User: A tryptophan stands out at the binding site on my target, a glutathione transferase from the grass family. How does my antibody Fv meet it?

Target: MVDVWLEVEAHQLHPAAGAIVMQYLITPLIGGEQDQAIVDENASKLRAMFEIYEARLSWSRYLADDIVSAADLSHFPLMRYFMATEYAAMVEALPHVRAWCEDLAAWPAARKVAEVMPLDFGLSKKDEK

Starting Fv: VH: QVQLQESGPGLVKPSETLSLTCTVSGFSLSDNNVHWVRQAPGKGLEWLGVIYGVSYALYNTPFTSRLTISVDTSKNQFSLKLSSVTAADTAVYYCARFNRDDGAHWGQGTLVTVSS VL: EIVLTQSPDFQSVTPKEKVTITCRASQSVGKMLHWYQQKPDQSPKLLIKHASELLSGIPSRFSGSGSGTDFTLTINSLEAEDAATYYCQQGFSALPTFGQGTKLEIK

Computed backbone of the complex, before any changes:
């Protein structure tokens, strides 16, 4: 089960969420314009995948088991950036996916990663404070 | 205590809209998913759809054009509307909530007969 | 759509016998396979989740096994109250599906 969900993250979820993160967070920071066709295509794929996750998480606390595994934790870095986009709303509408994302973000290792991975990728102008 | 209870008319005329409510208690509407399942007389269980939380509904493919599932949070009620019914829609209709910690909770079911 | 096929459709059984019901999925569902009992004029009752996890309050004579595509529900010493229809249900896909059911009757 863990291996199945690691493959789902790597081959299906990561490409779809990554494309949206690229269009919404990275492209504007480097002066580009969003490609709505890319966003719409990947949002459709990602919505279908989160429906599968929601169904799974309705019956299990974590993807592979009722105990957290690499299958869950491998999602955190990309999902952190994804939740900063307007498309976070599709996760917010899904109770178990929402709770799962919050749970992953609360792990000590995830909090440490968040302290060193700025959401603007280090490209924003700094406040003088 | 988790409870679910279906209600609605027992008889619906062909071509009209079947409308049911599921009144719930013992869980947070926004943190849970409520499913609708039906069972034609003498037949097996057929999943109709789900509403995730309060706004995100997903329907079984044959019902996509006819089925609407919604929630009224002020009344703790989930609603099912199935349009353009025929005799094939005669069934006992259930609402159900699945929880990874508590198991599954089903309503008692309500029979709907589609007849002239 | 993931199709679940149960065997047998119907079985007439004697109390104290061991009863085995199978469920075969058209594609792998991992361990996301659940078993229900439904008695006449009652709503379904969850017996086993995740192929083998017995729910609280369910008699220990019930057990489940399997993963992937082939699953089994076993009643080790049938009691008269176990006369019912049994359904498997997959929770792997966003669209849950049920097996067609297996009816157990007492001889």
């Amino acid at each position: 089960m863990v291996d199945v969900w690691l493959e789902v993250e790597a081959h299906q979820l990561h490409p779809a969420a990554g494309a949206i993160v690229m269009q919404y967070l990275i492209t504007p920071l480097i002066g580009g314009e969003q490609d709505q066709a890319i966003v719409d295509e990947n949002a459709s794929k990602l919505r279908a995948m989160f429906e599968i996750y929601e169904a799974r998480l309705s019956w299990s606390r974590y993807l592979a088991d009722d105990i957290v595994s690499a299958a869950d934790l491998s999602h955190f870095p990309l999902m952190r950036y994804f939740m900063a986009t307007e498309y976070a709303a599709m996760v917010e509408a899904l109770p178990h996916v929402r709770a799962w994302c919050e749970d992953l973000a609360a792990w000590p290792a995830a909090r440490k990663v968040a302290e060193v991975m700025p959401l603007d990728f280090g490209l924003s102008k700094k406040d003088e404070k | 205590q988790v409870q679910l209870q279906e209600s609605g008319p027992g008889l619906v005329k062909p071509s009209e809209t079947l409308s049911l409510t599921c009144t719930v208690s013992g869980f947070s509407l926004s943190d849970n998913n409520v499913h609708w399942v039906r069972q034609a007389p003498g037949k097996g269980l057929e999943w109709l759809g789900v509403i995730y939380g309060v706004s995100y509904a997903l329907y079984n493919t044959p019902f996509t054009s006819r089925l609407t599932i919604s929630v009224d949070t002020s009344k703790n009620q989930f609603s099912l509307k199935l349009s353009s019914v025929t005799a094939a829609d005669t069934a006992v209709y259930y609402c159900a909530r699945f929880n990874r910690d508590d198991g599954a909770h089903w309503g008692q079911g309500t029979l709907v007969t589609v007849s002239s | 759509e993931i199709v679940l096929t149960q065997s047998p459709d119907f079985q007439s059984v004697t109390p104290k016998e061991k009863v085995t019901i199978t469920c075969r999925a058209s594609q792998s569902v991992g361990k996301m396979l659940h078993w229900y009992q439904q008695k006449p004029d009652q709503s379904p009752k969850l017996l086993i989740k995740h192929a083998s996890e017995l729910l609280s309050g369910i008699p220990s004579r019930f057990s489940g096994s399997g993963s992937g595509t082939d699953f089994t529900l076993t009643i080790n010493s049938l009691e008269a109250e176990d006369a019912a229809t049994y359904y498997c249900q997959q929770g792997f896909s966003a669209l849950p599906t049920f097996g067609q059911g297996t009816k157990l009757e007492i001889k």

Expert: That residue, Trp59, lies against VH Phe98, VH Arg100, VL His34 and VL Leu46. All structures and binding effects here are inferred by computation, not measured. Antibody residues carry VH or VL, unmarked ones are the target's, and numbering is sequential along each chain. Each variant is built on and compared with the baseline, the best design so far.

User: Would tyrosine in place of VH Asn33, with alanine in place of VL Met32, make binding weaker or stronger?

Expert: Much weaker, the prediction says. VH Asn33 hydrogen-bonds to Glu54, Ser58 and His96, while VL Met32 rests against Arg56. The variant has no reliable placement. A bulky ring may crowd that polar cluster, but either edit could be responsible.

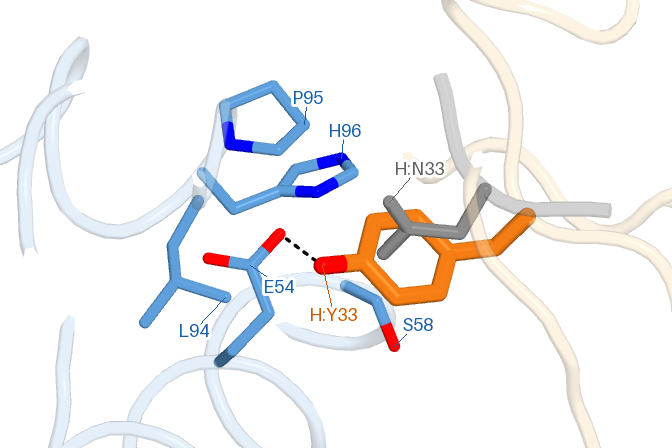
Tyrosine in place of VH Asn33 near Glu54, Ser58 and His96, with the old side chain gray, the new orange and target residues blue. Only one of the repeated predictions is pictured each time, with dashes for its possible hydrogen bonds; the text counts only contacts that most of the models share.

User: Is a variant with glutamine in place of VL Met32 and tyrosine in place of VL His34 a stronger or weaker binder?

Expert: Weaker, as modelled. The original CDR-L1 residues touch Arg56 and Trp59 respectively. Added polarity or bulk might disturb that packing, though the new contacts are uncertain.

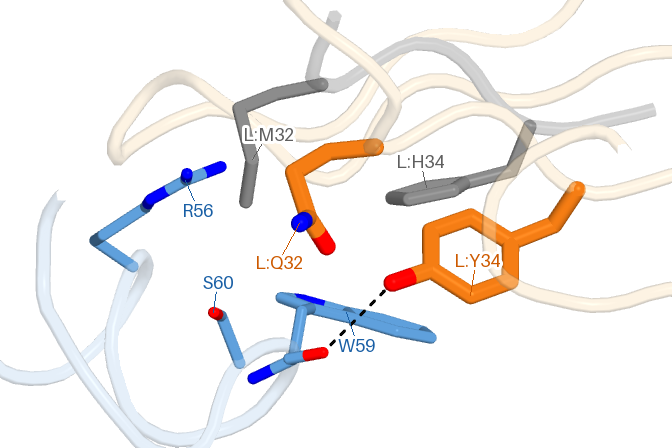
Glutamine in place of VL Met32 and tyrosine in place of VL His34, near Arg56 and Trp59.

User: Does serine in place of VH Asp31, with histidine in place of VH Asn99, outperform the baseline?

Expert: No, it is predicted to underperform. VH Asp31 forms a salt bridge with Arg98, whereas VH Asn99 only grazes Ser58. Losing the charge pair is a plausible cause, with no dependable structure to confirm it.

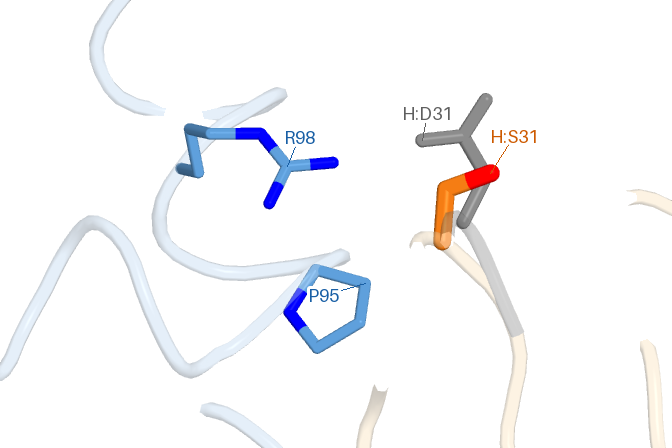
Serine in place of VH Asp31, overlaid on the baseline pose near Pro95 and Arg98.

User: Does threonine in place of VH Arg100 reduce affinity?

Expert: Yes, predicted affinity falls sharply. This CDR-H3 arginine hydrogen-bonds to the backbones of Leu57 and Ser58 and lies along Trp59, Ser60 and Arg61. Threonine may be too short to cover that stretch; its own placement is unresolved.

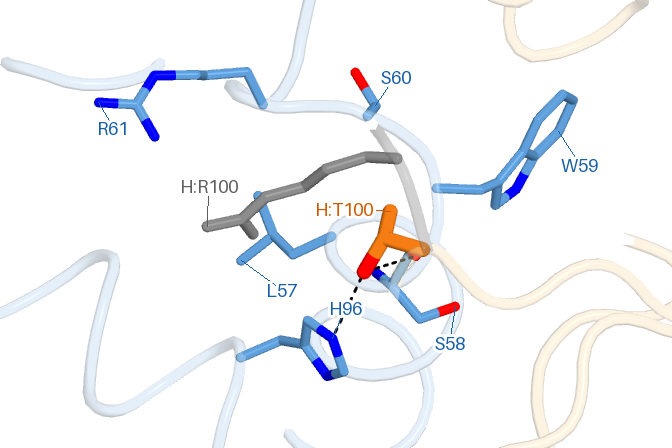
Threonine in place of VH Arg100, beside Leu57 through Arg61.

User: Is methionine in place of VH Asp31, with glutamine in place of VH Arg100, better, worse or the same?

Expert: Far worse, computationally, with no settled binding mode. Methionine cannot keep the salt bridge to Arg98, and glutamine offers less surface to Trp59 and its neighbours. Both may contribute.

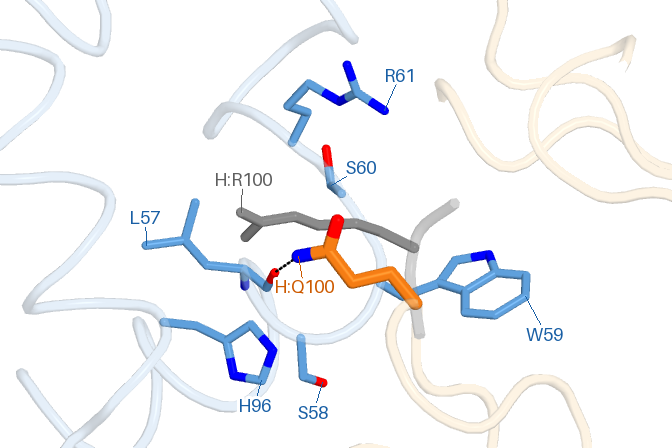
Glutamine in place of VH Arg100, near Trp59 and Arg61.

User: Any binding penalty from lysine in place of VH Ser30 and tyrosine in place of VH Arg100?

Expert: None; it's a predicted bonus, and both enter the baseline. VH Tyr100 gives up the Leu57 bond but keeps the Ser58 backbone bond and the packing, and reaches His96. It also removes a positive charge beside Arg61, which may explain the gain, although the edits are not separated. VH Lys30 retains a backbone bond to Arg98 while bringing like charges together. Elsewhere, VL Phe92 loses its hold on Arg56.

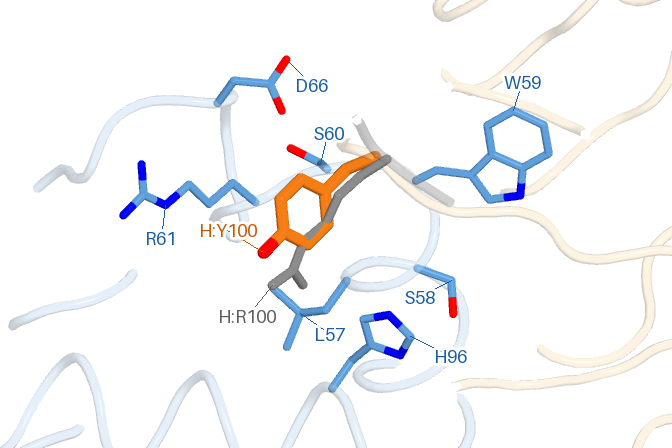
Tyrosine in place of VH Arg100, near Trp59, Arg61 and His96.

User: Would tyrosine in place of VH Phe98 bind more weakly or more strongly?

Expert: More strongly, by prediction, so it is carried forward. The ring still meets Trp59 and now touches Ser58, perhaps through the hydroxyl's extra reach. VL His50 trades its Trp59 backbone bond and Ser60 contact for packing against Trp59, and VH Asn33 loses its Ser58 bond.

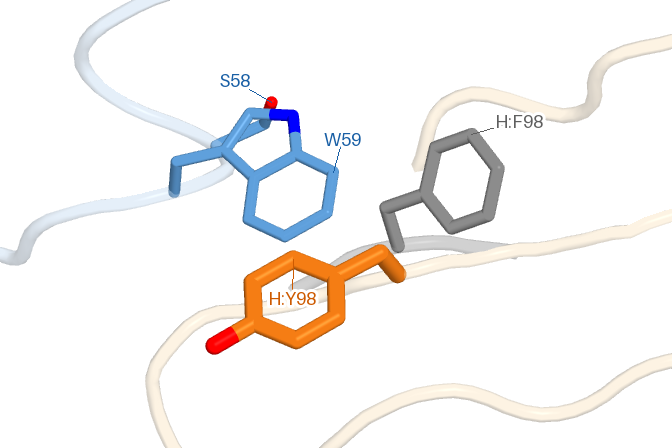
Tyrosine in place of VH Phe98, beside Ser58 and Trp59.

User: Take isoleucine in place of VH Val54, threonine in place of VH Ser55 and arginine in place of VL Lys31. Stronger or weaker?

Expert: Stronger, as computed, and all three join the baseline. None of the old residues touches the target steadily. VH Thr55 now nestles against Ala93 and hydrogen-bonds to its backbone, while VH Ile54 makes no lasting contact and VL Arg31 just brushes Met1. VH Tyr56 shifts from Arg47 to Ala93, and the bonds from VH Asn33 to Ser58 and VL His50 to Trp59 return. The threonine is the likeliest contributor, but is not tested alone.

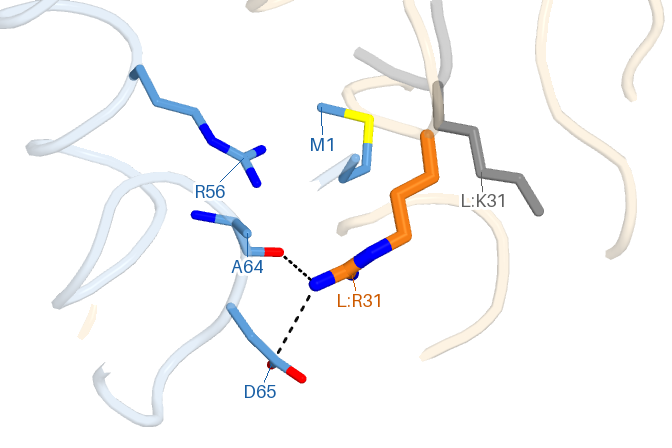
Arginine in place of VL Lys31, near Met1 and Arg56.

User: Does phenylalanine in place of VL Lys49, with aspartate in place of VL Glu53, outperform the baseline?

Expert: No, it is expected to bind less well. Either residue at framework position VL 49 touches Trp59, and the shorter acid no longer sits close to Asp66's like charge. VH Asn33 gains a bond to His96, but VH Thr55 and VH Tyr56 both lose Ala93. That distant loss may matter, since the local contacts don't explain the result.

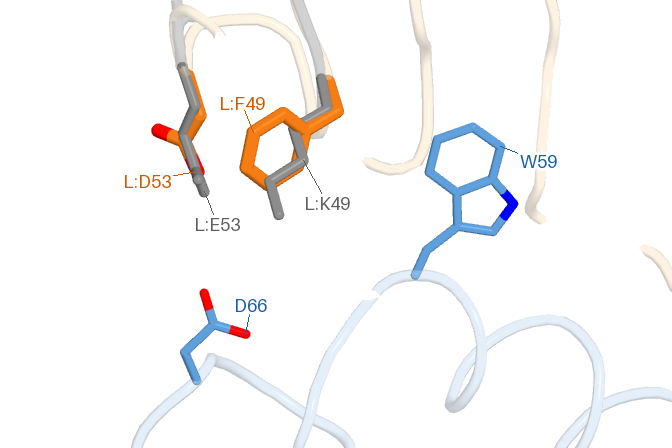
Phenylalanine in place of VL Lys49 and aspartate in place of VL Glu53, near Trp59 and Asp66.

User: Does glutamate in place of VH Tyr56 reduce affinity?

Expert: Yes, modelled affinity drops greatly. This CDR-H2 tyrosine hydrogen-bonds to Glu51 and covers Ala93 and Leu94. No convincing complex emerges, probably because glutamate removes the ring and sets an acid against Glu51.

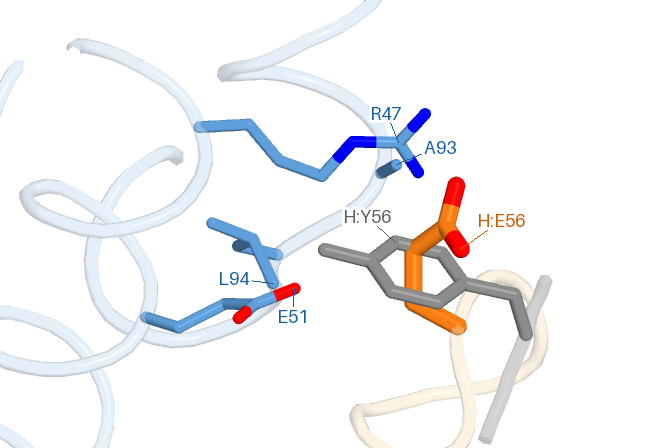
Glutamate in place of VH Tyr56, overlaid on the baseline pose near Glu51 and Leu94.

User: Is proline in place of VH Tyr56, with phenylalanine in place of VH Tyr100, better, worse or the same?

Expert: Far worse in the prediction, with the arrangement left unclear. Proline cannot supply the Glu51 bond and may bend the loop. Phenylalanine keeps a ring for Trp59 and looks milder, but its separate effect is unknown.

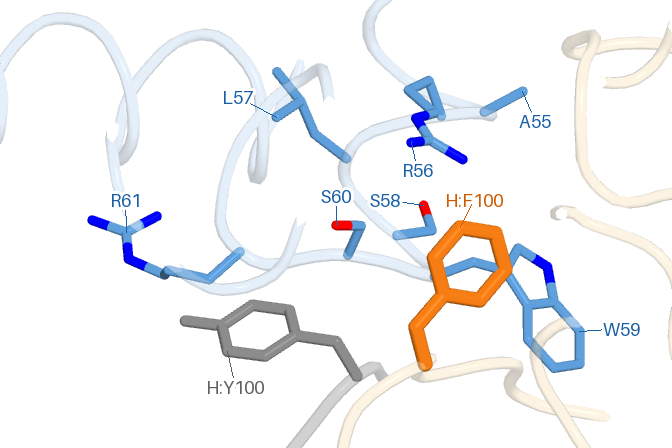
Phenylalanine in place of VH Tyr100, overlaid on the baseline pose near Ser58 through Arg61.

User: Any penalty from asparagine in place of VH Asp31, arginine in place of VH Tyr100 and arginine in place of VL Gly91?

Expert: Yes, a large predicted penalty, and the antibody sits differently. VH Asn31 touches Glu54 instead of pairing with Arg98. VH Arg100 recovers the Leu57 bond but misses His96. VL Arg91 presses on Trp59, where glycine only skims Ala55 and Arg56, so its bulk may drive the shift.

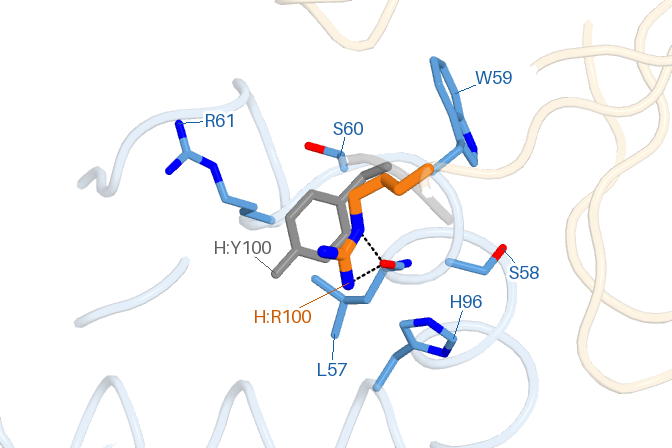
Arginine in place of VH Tyr100, near Leu57, Trp59 and Arg61.

User: Would arginine in place of VH Asn33 weaken or strengthen binding?

Expert: It is expected to weaken it severely, and yields no trustworthy pose. Asparagine bonds to Glu54 and Ser58. Although arginine could in principle pair with Glu54, the space probably suits only a compact side chain.

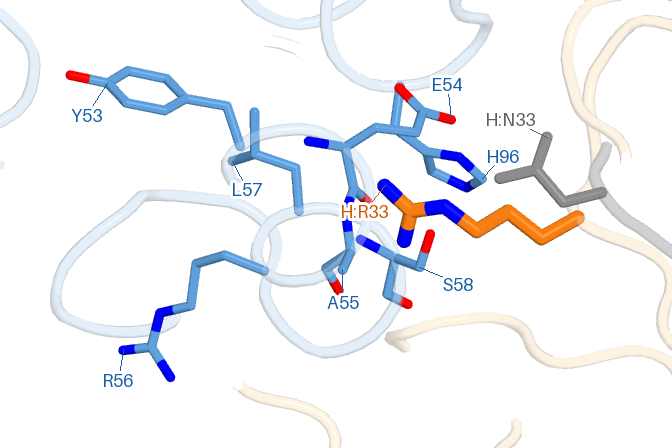
Arginine in place of VH Asn33, overlaid on the baseline pose near Glu54 and Ser58.

User: With tyrosine in place of VL Arg31, aspartate in place of VL Met32 and methionine in place of VL Ser93, is binding stronger or weaker?

Expert: Much weaker, as modelled. VL Met32 lies against Arg56 and Trp59, while the other two scarcely reach Met1 and Ala55. The new contacts are unknown, but a short acid may poorly replace methionine's flexible, nonpolar surface.

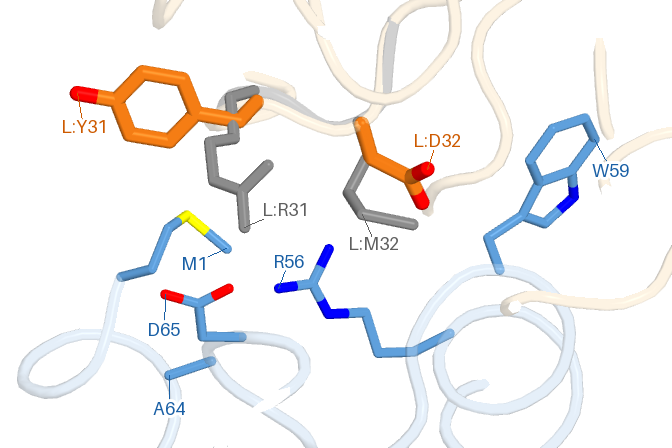
Aspartate in place of VL Met32 and tyrosine in place of VL Arg31, overlaid on the baseline pose near Arg56 and Trp59.

User: Does a variant with phenylalanine in place of VH Asp31, tyrosine in place of VL Met32 and valine in place of VL Phe92 outperform the baseline?

Expert: No, its computed binding falls far short, and its position is doubtful. It gives up the Arg98 salt bridge and puts a rigid ring beside Arg56 and Trp59. Either may matter more than VL Phe92's faint contact with Trp5 and Ile52.

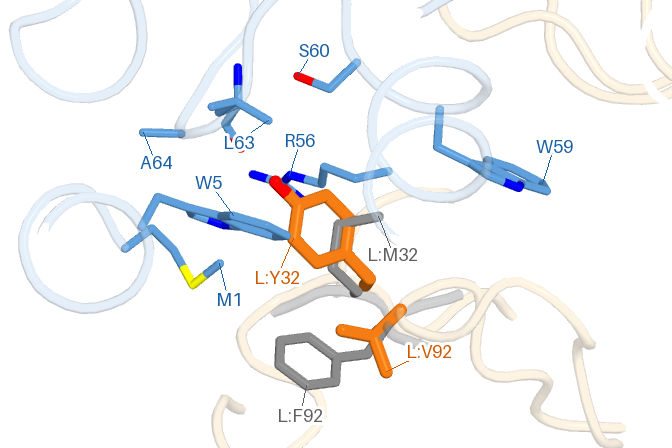
Tyrosine in place of VL Met32 and valine in place of VL Phe92, overlaid on the baseline pose near Trp5, Arg56 and Trp59.

User: Does arginine in place of VH Asn33, with glycine in place of VH Thr55, reduce affinity?

Expert: Yes, steeply, in a prediction that finds no clear fit. The bonds to Glu54, Ser58 and Ala93 are all at stake. The arginine alone already fares very badly, so glycine's share cannot be judged.

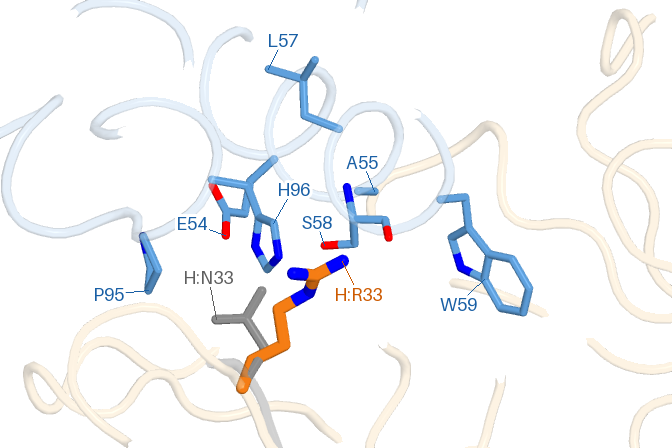
Arginine in place of VH Asn33, overlaid on the baseline pose near Glu54, Ser58 and His96.

User: Which design is best overall, and what does this target want?

Expert: The best carries VH Lys30, VH Ile54, VH Thr55, VH Tyr98, VH Tyr100 and VL Arg31. It is predicted to bind far better than the start, with moderate confidence in the interface.

Final Fv: VH: QVQLQESGPGLVKPSETLSLTCTVSGFSLKDNNVHWVRQAPGKGLEWLGVIYGITYALYNTPFTSRLTISVDTSKNQFSLKLSSVTAADTAVYYCARYNYDDGAHWGQGTLVTVSS VL: EIVLTQSPDFQSVTPKEKVTITCRASQSVGRMLHWYQQKPDQSPKLLIKHASELLSGIPSRFSGSGSGTDFTLTINSLEAEDAATYYCQQGFSALPTFGQGTKLEIK

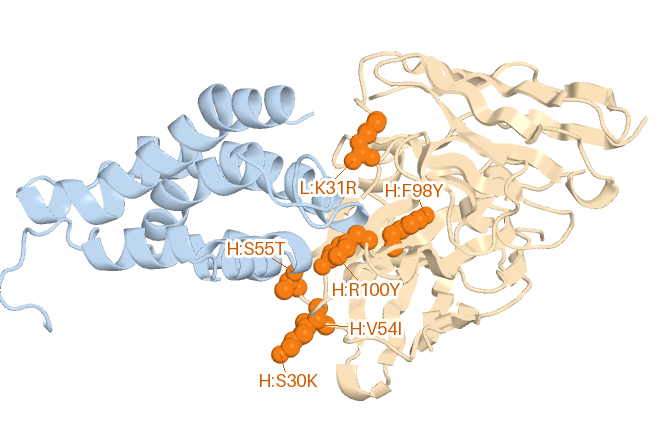
The final complex, with the target pale blue, the binder pale orange and changed side chains as orange spheres.

The predictions favor surrounding Trp59 with tyrosines at VH 98 and VH 100, supported by flexible VL Met32, VL His34, VL Leu46, VL Lys49 and VL His50. They favor aromatic VH Tyr52 and VH Tyr56 over Glu51 and Leu94, a compact hydrogen-bonding residue at VH 33 and, less certainly, an acid at VH 31 for Arg98 and threonine at VH 55 for Ala93.

They disfavor arginine at VH 33, glutamate at VH 56 and threonine at VH 100, each tested alone. Replacing VH Asp31 or VL Met32 also looks risky, though that evidence comes only from combined edits.